# Side-chain replacements in a minibinder against ribosomal protein eL8/eL30/eS12/Gadd45

The target is a ribosomal protein eL8/eL30/eS12/Gadd45 domain-containing protein from Tubulinosematidae. Its site comprises helices and neighbouring loops, with a mixture of nonpolar and charged side chains.

Target sequence: MSEEQSSLNLALSQVFSVAKGHNQLVVGFRQVASILQREKPKFVCIAKDMESQANSILLALCKKSEIPVIYIETRKELASLAGKGGKIGVIALKDFVFATTGRSFISNLLKDMTLSNQ

Starting 73-residue minibinder: DEYYEGDELVSEEFIRLLWNAILDVFGIEDISERTVKRIMKRAVERNPGKDQDDILKEFFKDLKEVVEEMKNQ

In silico complex, binder last:
Amino acid sequence: MSEEQSSLNLALSQVFSVAKGHNQLVVGFRQVASILQREKPKFVCIAKDMESQANSILLALCKKSEIPVIYIETRKELASLAGKGGKIGVIALKDFVFATTGRSFISNLLKDMTLSNQ
Amino acid sequence: DEYYEGDELVSEEFIRLLWNAILDVFGIEDISERTVKRIMKRAVERNPGKDQDDILKEFFKDLKEVVEEMKNQ
């Protein structure tokens, strides 16, 4: 695992933990797809090994609302970042809640992604 | 509270969302909302205790079969 991937995982773990404690973390395909109809989460995190058709639907919904997507290799890893057992294909973050080192890291990552697409 | 009615894959709201997405993303026009619900209900019933991704895998497999049957009419 690269140093950059380790830093991302650490930031996501911190941000997810804070968001979970304040009901700002949305977990699962049904739940994330539903909130994308009504809200504009800060980003959506998708496991690369989730079911491919569900992934296509999520990408289309995120593109329509201009929501950035961050990829994690596996559903098991994504679940671990959220402090949960089992496997999770997708998580959305509604709000960071607090200023944290992880928030700063993720915010810079998302900013760089936007600039790269210009 | 622990009420999870909104977590069911067969809720009217989610089925309509999924039905619209199937049209918008995959261009499948000839499948009804009721058929989407039936396929999902079957996938849920066949996969007790499974996470949503496992259920969705079976749902999309079954959806593909239904679409192929419609092409053979």
């Amino acid at each position: 695992m690269s140093e950059e991937q380790s830093s991302l995982n650490l930031a996501l773990s911190q941000v997810f933990s804070v968001a979970k404690g304040h009901n700002q973390l949305v977990v699962g395909f049904r739940q994330v797809a539903s909130i994308l109809q009504r809200e504009k989460p800060k980003f959506v995190c998708i496991a690369k090994d989730m079911e491919s058709q569900a992934n296509s639907i999520l990408l289309a919904l995120c593109k329509k609302s201009e929501i950035p997507v961050i990829y994690i290799e596996t559903r098991k890893e994504l679940a671990s970042l959220a402090g949960k057992g089992g496997k999770i294909g997708v998580i959305a973050l509604k709000d960071f809640v607090f200023a944290t080192t992880g928030r700063s890291f993720i915010s810079n990552l998302l900013k760089d992604m936007t600039l790269s697409n210009q | 509270d622990e009420y999870y009615e909104g977590d069911e894959l067969v809720s009217e709201e989610f089925i309509r969302l999924l039905w619209n997405a199937i049209l918008d993303v995959f261009g499948i026009e000839d499948i009804s909302e009721r058929t989407v619900k039936r396929i999902m209900k079957r996938a849920v019933e066949r996969n007790p205790g499974k996470d949503q991704d496992d259920i969705l895998k079976e749902f999309f497999k079954d959806l593909k079969e239904v679409v192929e049957e419609m092409k053979n009419q």

All structures and outcomes here are computed rather than measured, with each replacement judged by how it alters a predicted interface. Each step is made on the best design so far and compared with it, and replacements are carried forward only where stated.

## The helical face and its surroundings

Step 1 combines F26V and L56M. Binder Phe26, in helix 2, lies against target Gln53, Ser56 and Ile57, while binder Leu56, in helix 4, meets target Phe29. The pair is predicted to diminish binding. Val26 no longer reaches Ser56, Met56 still meets Phe29, and binder Asp53 loses its packing against target Glu51. Valine's small size and low helix propensity or methionine's flexibility could be responsible.

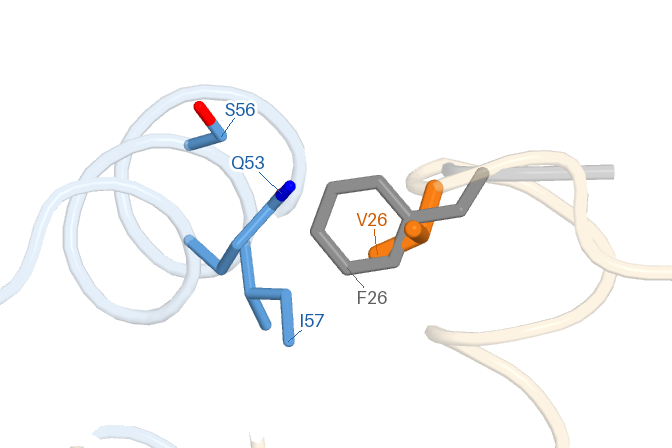
F26V beside target Gln53, Ser56 and Ile57, with the old side chain gray, the new one orange and target residues blue. Dashes in these pictures mark polar contacts in a single prediction; a bond that most other predictions lack is treated as absent in the text.

Step 2 makes T35G in binder helix 3, where the threonine has no stable contact with the target. The replacement is predicted to be tolerated. Gly35 makes none either, which probably explains the indifference.

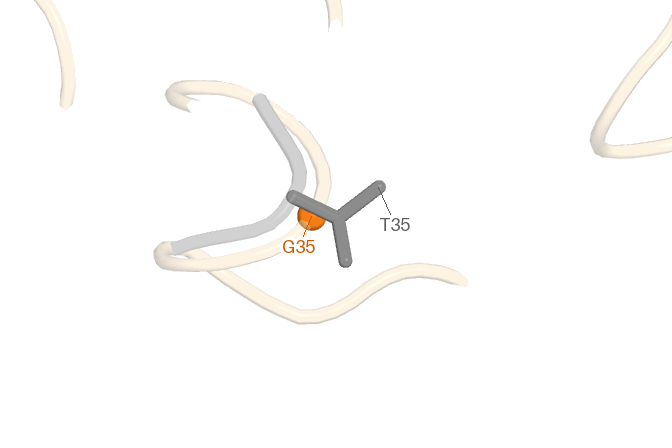
T35G, with no target residue near enough to draw.

Step 3 pairs G6E, at a helix 1 position without lasting target contact, with E13Q, at a helix 2 glutamate that forms a salt bridge to target Arg38. The modelled interaction stays about the same. Neither new residue engages the target, suggesting that the bridge contributes little.

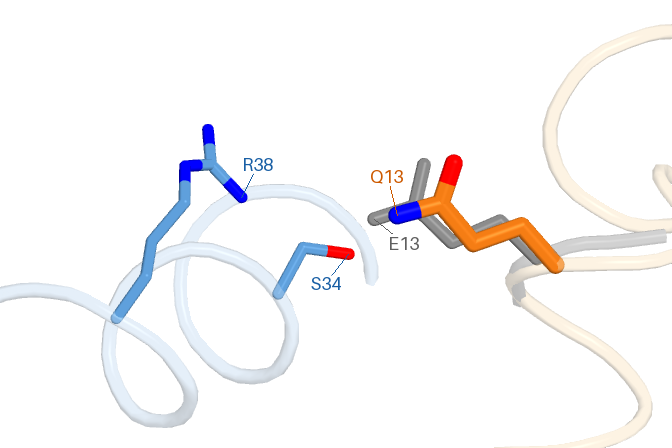
E13Q with target Ser34 and Arg38.

In step 4, L18F changes a helix 2 leucine that grazes target Phe29 and Ile57, and L56N changes the leucine resting against Phe29. The modelled interaction gets much weaker, and the binder can no longer be placed reliably. Crowding by the added ring or a polar amide beside Phe29 might explain this, but the two cannot be separated.

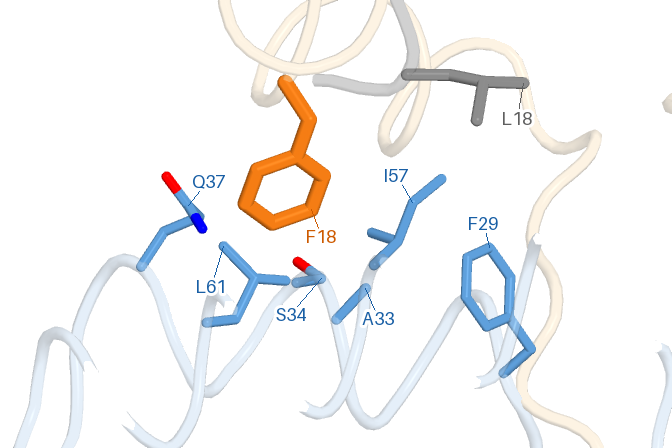
L18F laid onto the earlier design's pose, near target Phe29, Ala33, Ile57 and Leu61.

Step 5 introduces F60M in binder helix 4, where the ring contacts target Glu51, Gln53, Ala54 and Ile57. This is predicted to be severely damaging. The binding geometry becomes uncertain, so new contacts cannot be assigned. A flexible methionine probably cannot reproduce the fit of a broad, rigid ring.

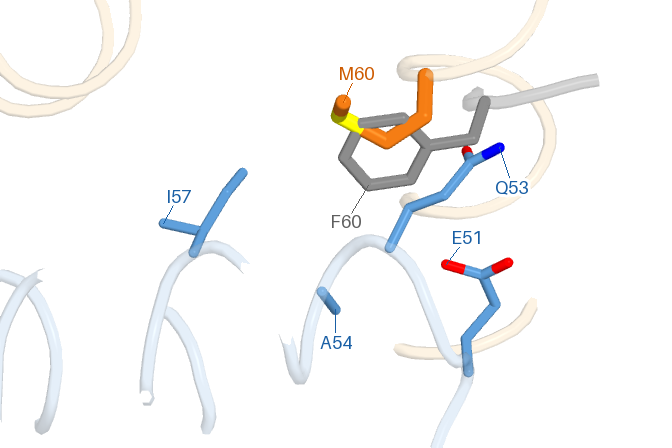
F60M with target Glu51, Gln53, Ala54 and Ile57.

Step 6, G6Q, returns to the binder glycine that lacks a regular target partner. Predicted binding hardly changes. Gln6 also stays free of the target, and the bridge from binder Glu13 to target Arg38 disappears, again without apparent cost.

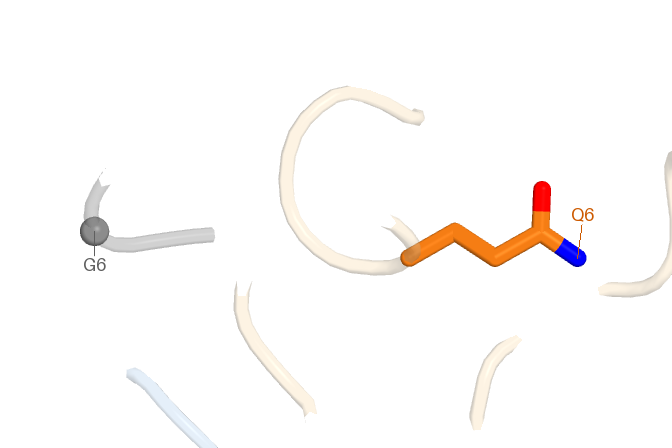
G6Q, with the old binder laid onto the new pose and no target residue close enough to show.

## Around target Phe29 and Arg30

Step 7 combines L9Y and F14L. Binder Leu9, in helix 1, leans on target Arg30, and binder Phe14, in helix 2, covers both Phe29 and Arg30. Together the replacements are predicted to diminish binding sharply. No dependable arrangement emerges, and one possible cause is the loss of an aromatic face suited to both a neighbouring ring and an arginine.

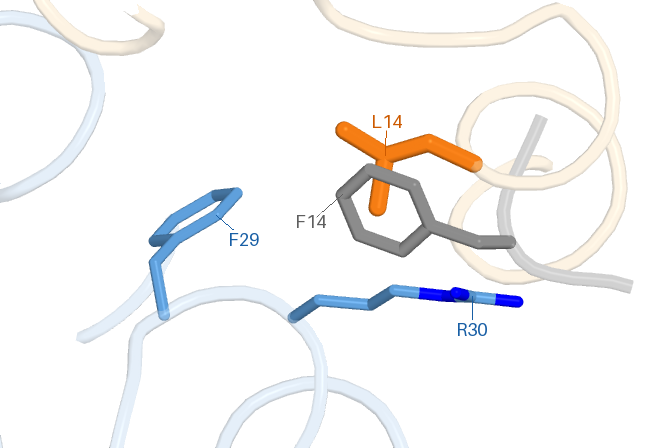
F14L with target Phe29 and Arg30.

Step 8 makes F14Y at that same ring, along with L17I at a helix 2 leucine touching target Ala33 and Gln37. The modelled interaction gets far weaker, and the binder's position is unresolved. Although both changes look conservative, the added hydroxyl or isoleucine's branch near the backbone may disturb a close fit.

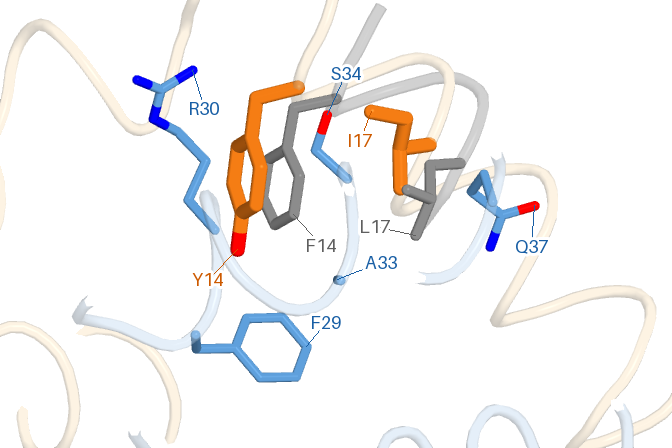
F14Y and L17I with target Phe29, Arg30, Ala33, Ser34 and Gln37.

Step 9 applies L9Y alone to the leucine beside target Arg30. It is predicted to be tolerated. Tyr9 keeps that contact, and binder Gln52 gains one with target Gly28. This points to F14L as the likely source of the damage in step 7.

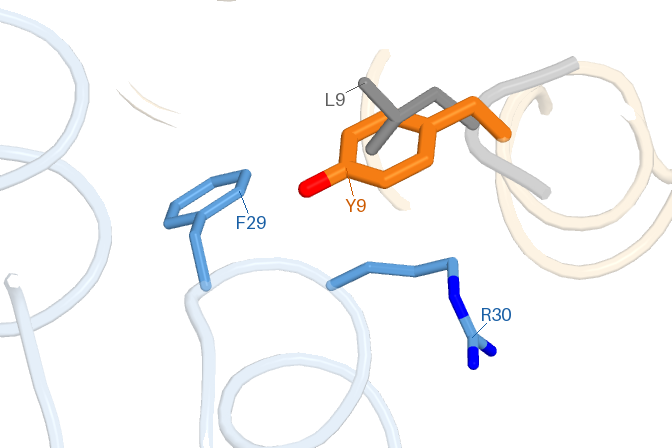
L9Y with target Phe29 and Arg30.

Step 10 joins L56A and F60R in binder helix 4, changing the leucine against target Phe29 and the ring against target Glu51, Gln53, Ala54 and Ile57. The combination is predicted to be highly damaging and yields no trustworthy placement. Alanine probably leaves a gap, while arginine may bring charge into a space better suited to a ring, despite the nearby glutamate.

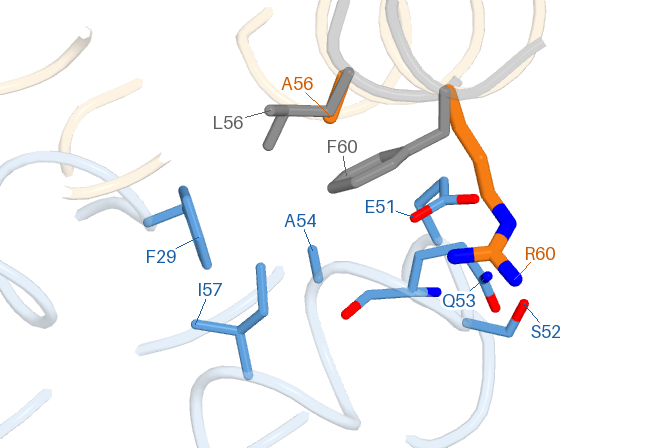
L56A and F60R laid onto the earlier design's pose, near target Phe29, Glu51, Gln53, Ala54 and Ile57.

In step 11, L9R replaces the binder leucine lying along target Arg30. The modelled interaction is essentially unchanged. Arg9 only brushes Arg30, binder Leu18 settles against target Phe29, and binder Val25 leaves target Ile57. Position 9 seems permissive, perhaps because its side chain has room to turn away.

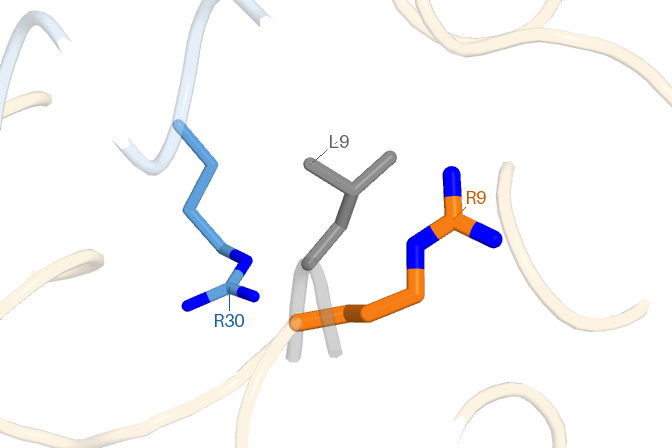
L9R with target Arg30.

## The charged margins

Step 12, E13D, shortens the binder glutamate paired with target Arg38. The replacement is predicted to be neutral. Asp13 keeps the charge but makes no persistent contact, further suggesting that this salt bridge is dispensable.

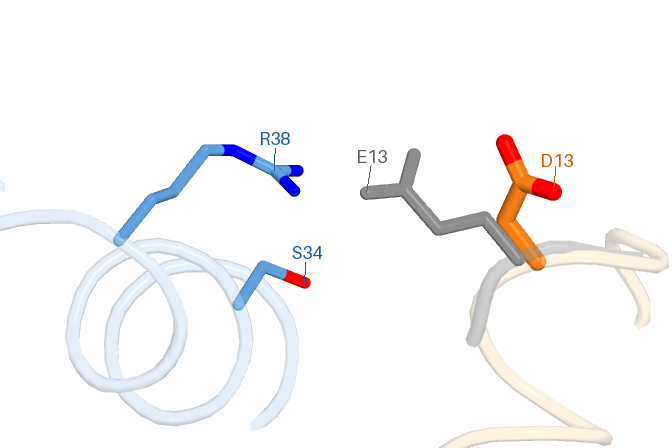
E13D with target Ser34 and Arg38.

Step 13 makes K57R in binder helix 4, where the lysine rests against target Glu51. It is predicted to boost binding and is carried forward. Arg57 retains that contact and adds a hydrogen bond to the backbone of target Asp49, while binder Glu13 loses its bridge. Arginine's longer reach and additional hydrogen-bond donors probably suit this target loop well enough to outweigh the like charge of nearby target Arg75.

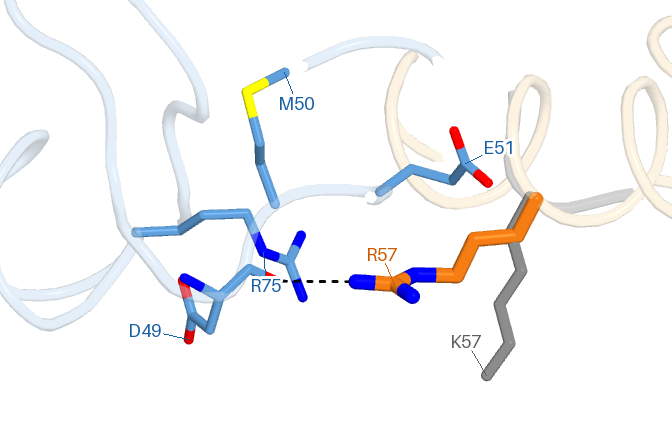
K57R with target Asp49, Met50, Glu51 and Arg75.

## Along the target helix bearing Ile57

Step 14 combines A21L and F26L in binder helix 2. Ala21 touches target Ile57, and Phe26 touches target Gln53, Ser56 and Ile57. The pair is predicted to be advantageous, and both join K57R in the best design so far.

Leu21 reaches target Leu61 as well as Ile57, while Leu26 keeps Gln53 and Ile57. Binder Leu18 closes on target Phe29, binder Val25 shifts from target Ser56 to Ala60, and binder Asp51 trades its bridge with target Arg75 for contact with Lys87. Fuller coverage of the nonpolar surface is a plausible reason, though neither replacement can be credited alone. Position 26 gives up Ser56 here too, so that loss by itself is unlikely to explain step 1.

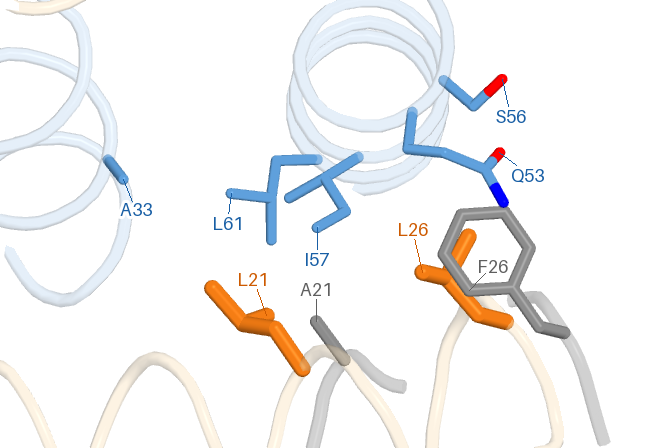
A21L and F26L with target Ala33, Gln53, Ser56, Ile57 and Leu61.

Step 15 pairs E8R with F60Y. In the best design so far, Glu8 of helix 1 lies against target Arg30 in a salt bridge, and Phe60 contacts target Glu51, Gln53 and Ala54. The modelled interaction gets much weaker. Arg8 still touches Arg30 but now presents a like charge. Tyr60 keeps the ring's partners, and binder Asp53 loses target Met50. Repulsion is a likely contributor, although a cost from the tyrosine hydroxyl cannot be excluded.

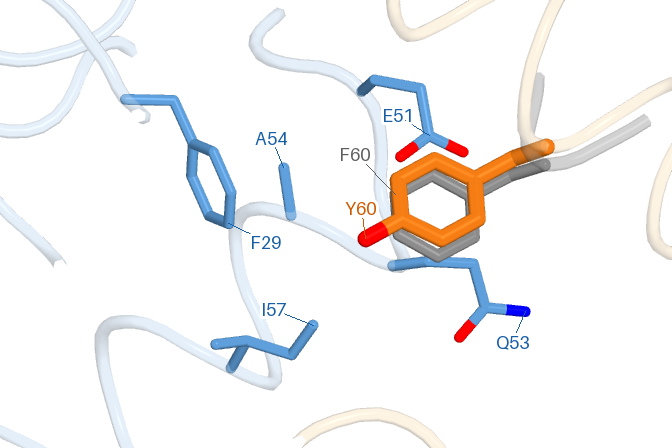
F60Y with target Phe29, Glu51, Gln53, Ala54 and Ile57.

Step 16, L21F, changes the binder leucine that meets target Ile57 and Leu61. It is predicted to diminish binding. Phe21 keeps both partners and adds target Ala33 and Gln37, but binder Leu17 loses Ala33 and binder Leu18 loses target Phe29. The larger ring appears to gain its contacts by displacing its neighbours.

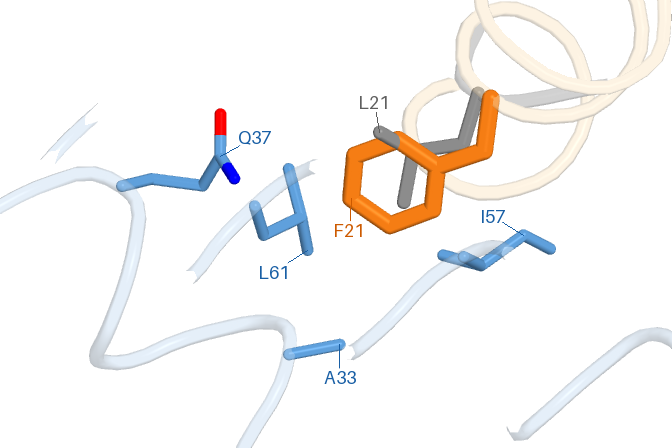
L21F with target Ala33, Gln37, Ile57 and Leu61.

## The whole interface

The best design overall carries A21L, F26L and K57R. It is predicted to bind more strongly than the starting design, and its interface is modelled with confidence.

Final sequence: DEYYEGDELVSEEFIRLLWNLILDVLGIEDISERTVKRIMKRAVERNPGKDQDDILREFFKDLKEVVEEMKNQ

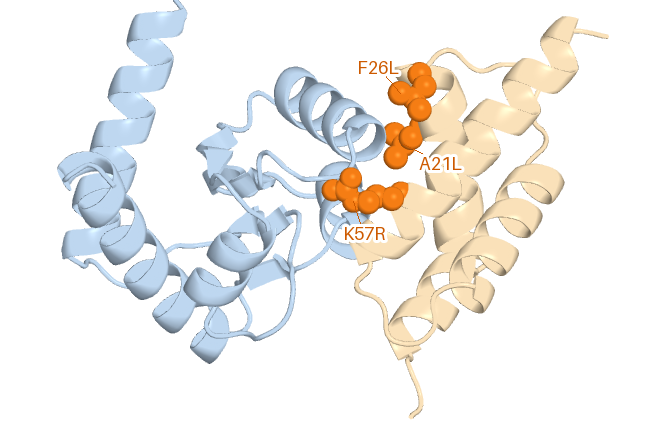
The final complex, with the target pale blue, the binder pale orange and side chains that differ from the start as orange spheres.

The predictions favor a closely fitted nonpolar centre. Binder Phe14, Leu18 and Leu56 gather around target Phe29, binder Leu17 covers target Ala33, and binder Phe60 sits by target Ala54. Along target Ile57, they favor aliphatic side chains, with leucines at binder positions 21 and 26 beside Val25.

Around this centre, the favored design uses polar groups that match the target's backbone and charges. Binder Gln52 hydrogen-bonds to the target backbone at Phe29 and Arg30, Asp53 does so at Glu51, and Arg57 at Asp49. Acidic binder residues face basic target residues: Glu8 meets Arg30, Asp53 meets Arg75, and Asp54 meets Arg75 and Lys87. Of these polar positions, only 57 is tested alone. Binder positions 6, 9, 13 and 35 accept the replacements tried with little predicted effect.

The predictions argue against methionine at 60, phenylalanine at 21 and probably leucine at 14. On the weaker evidence of paired replacements, they also discourage a small or polar residue at 56 and a positive charge at 8 or 60.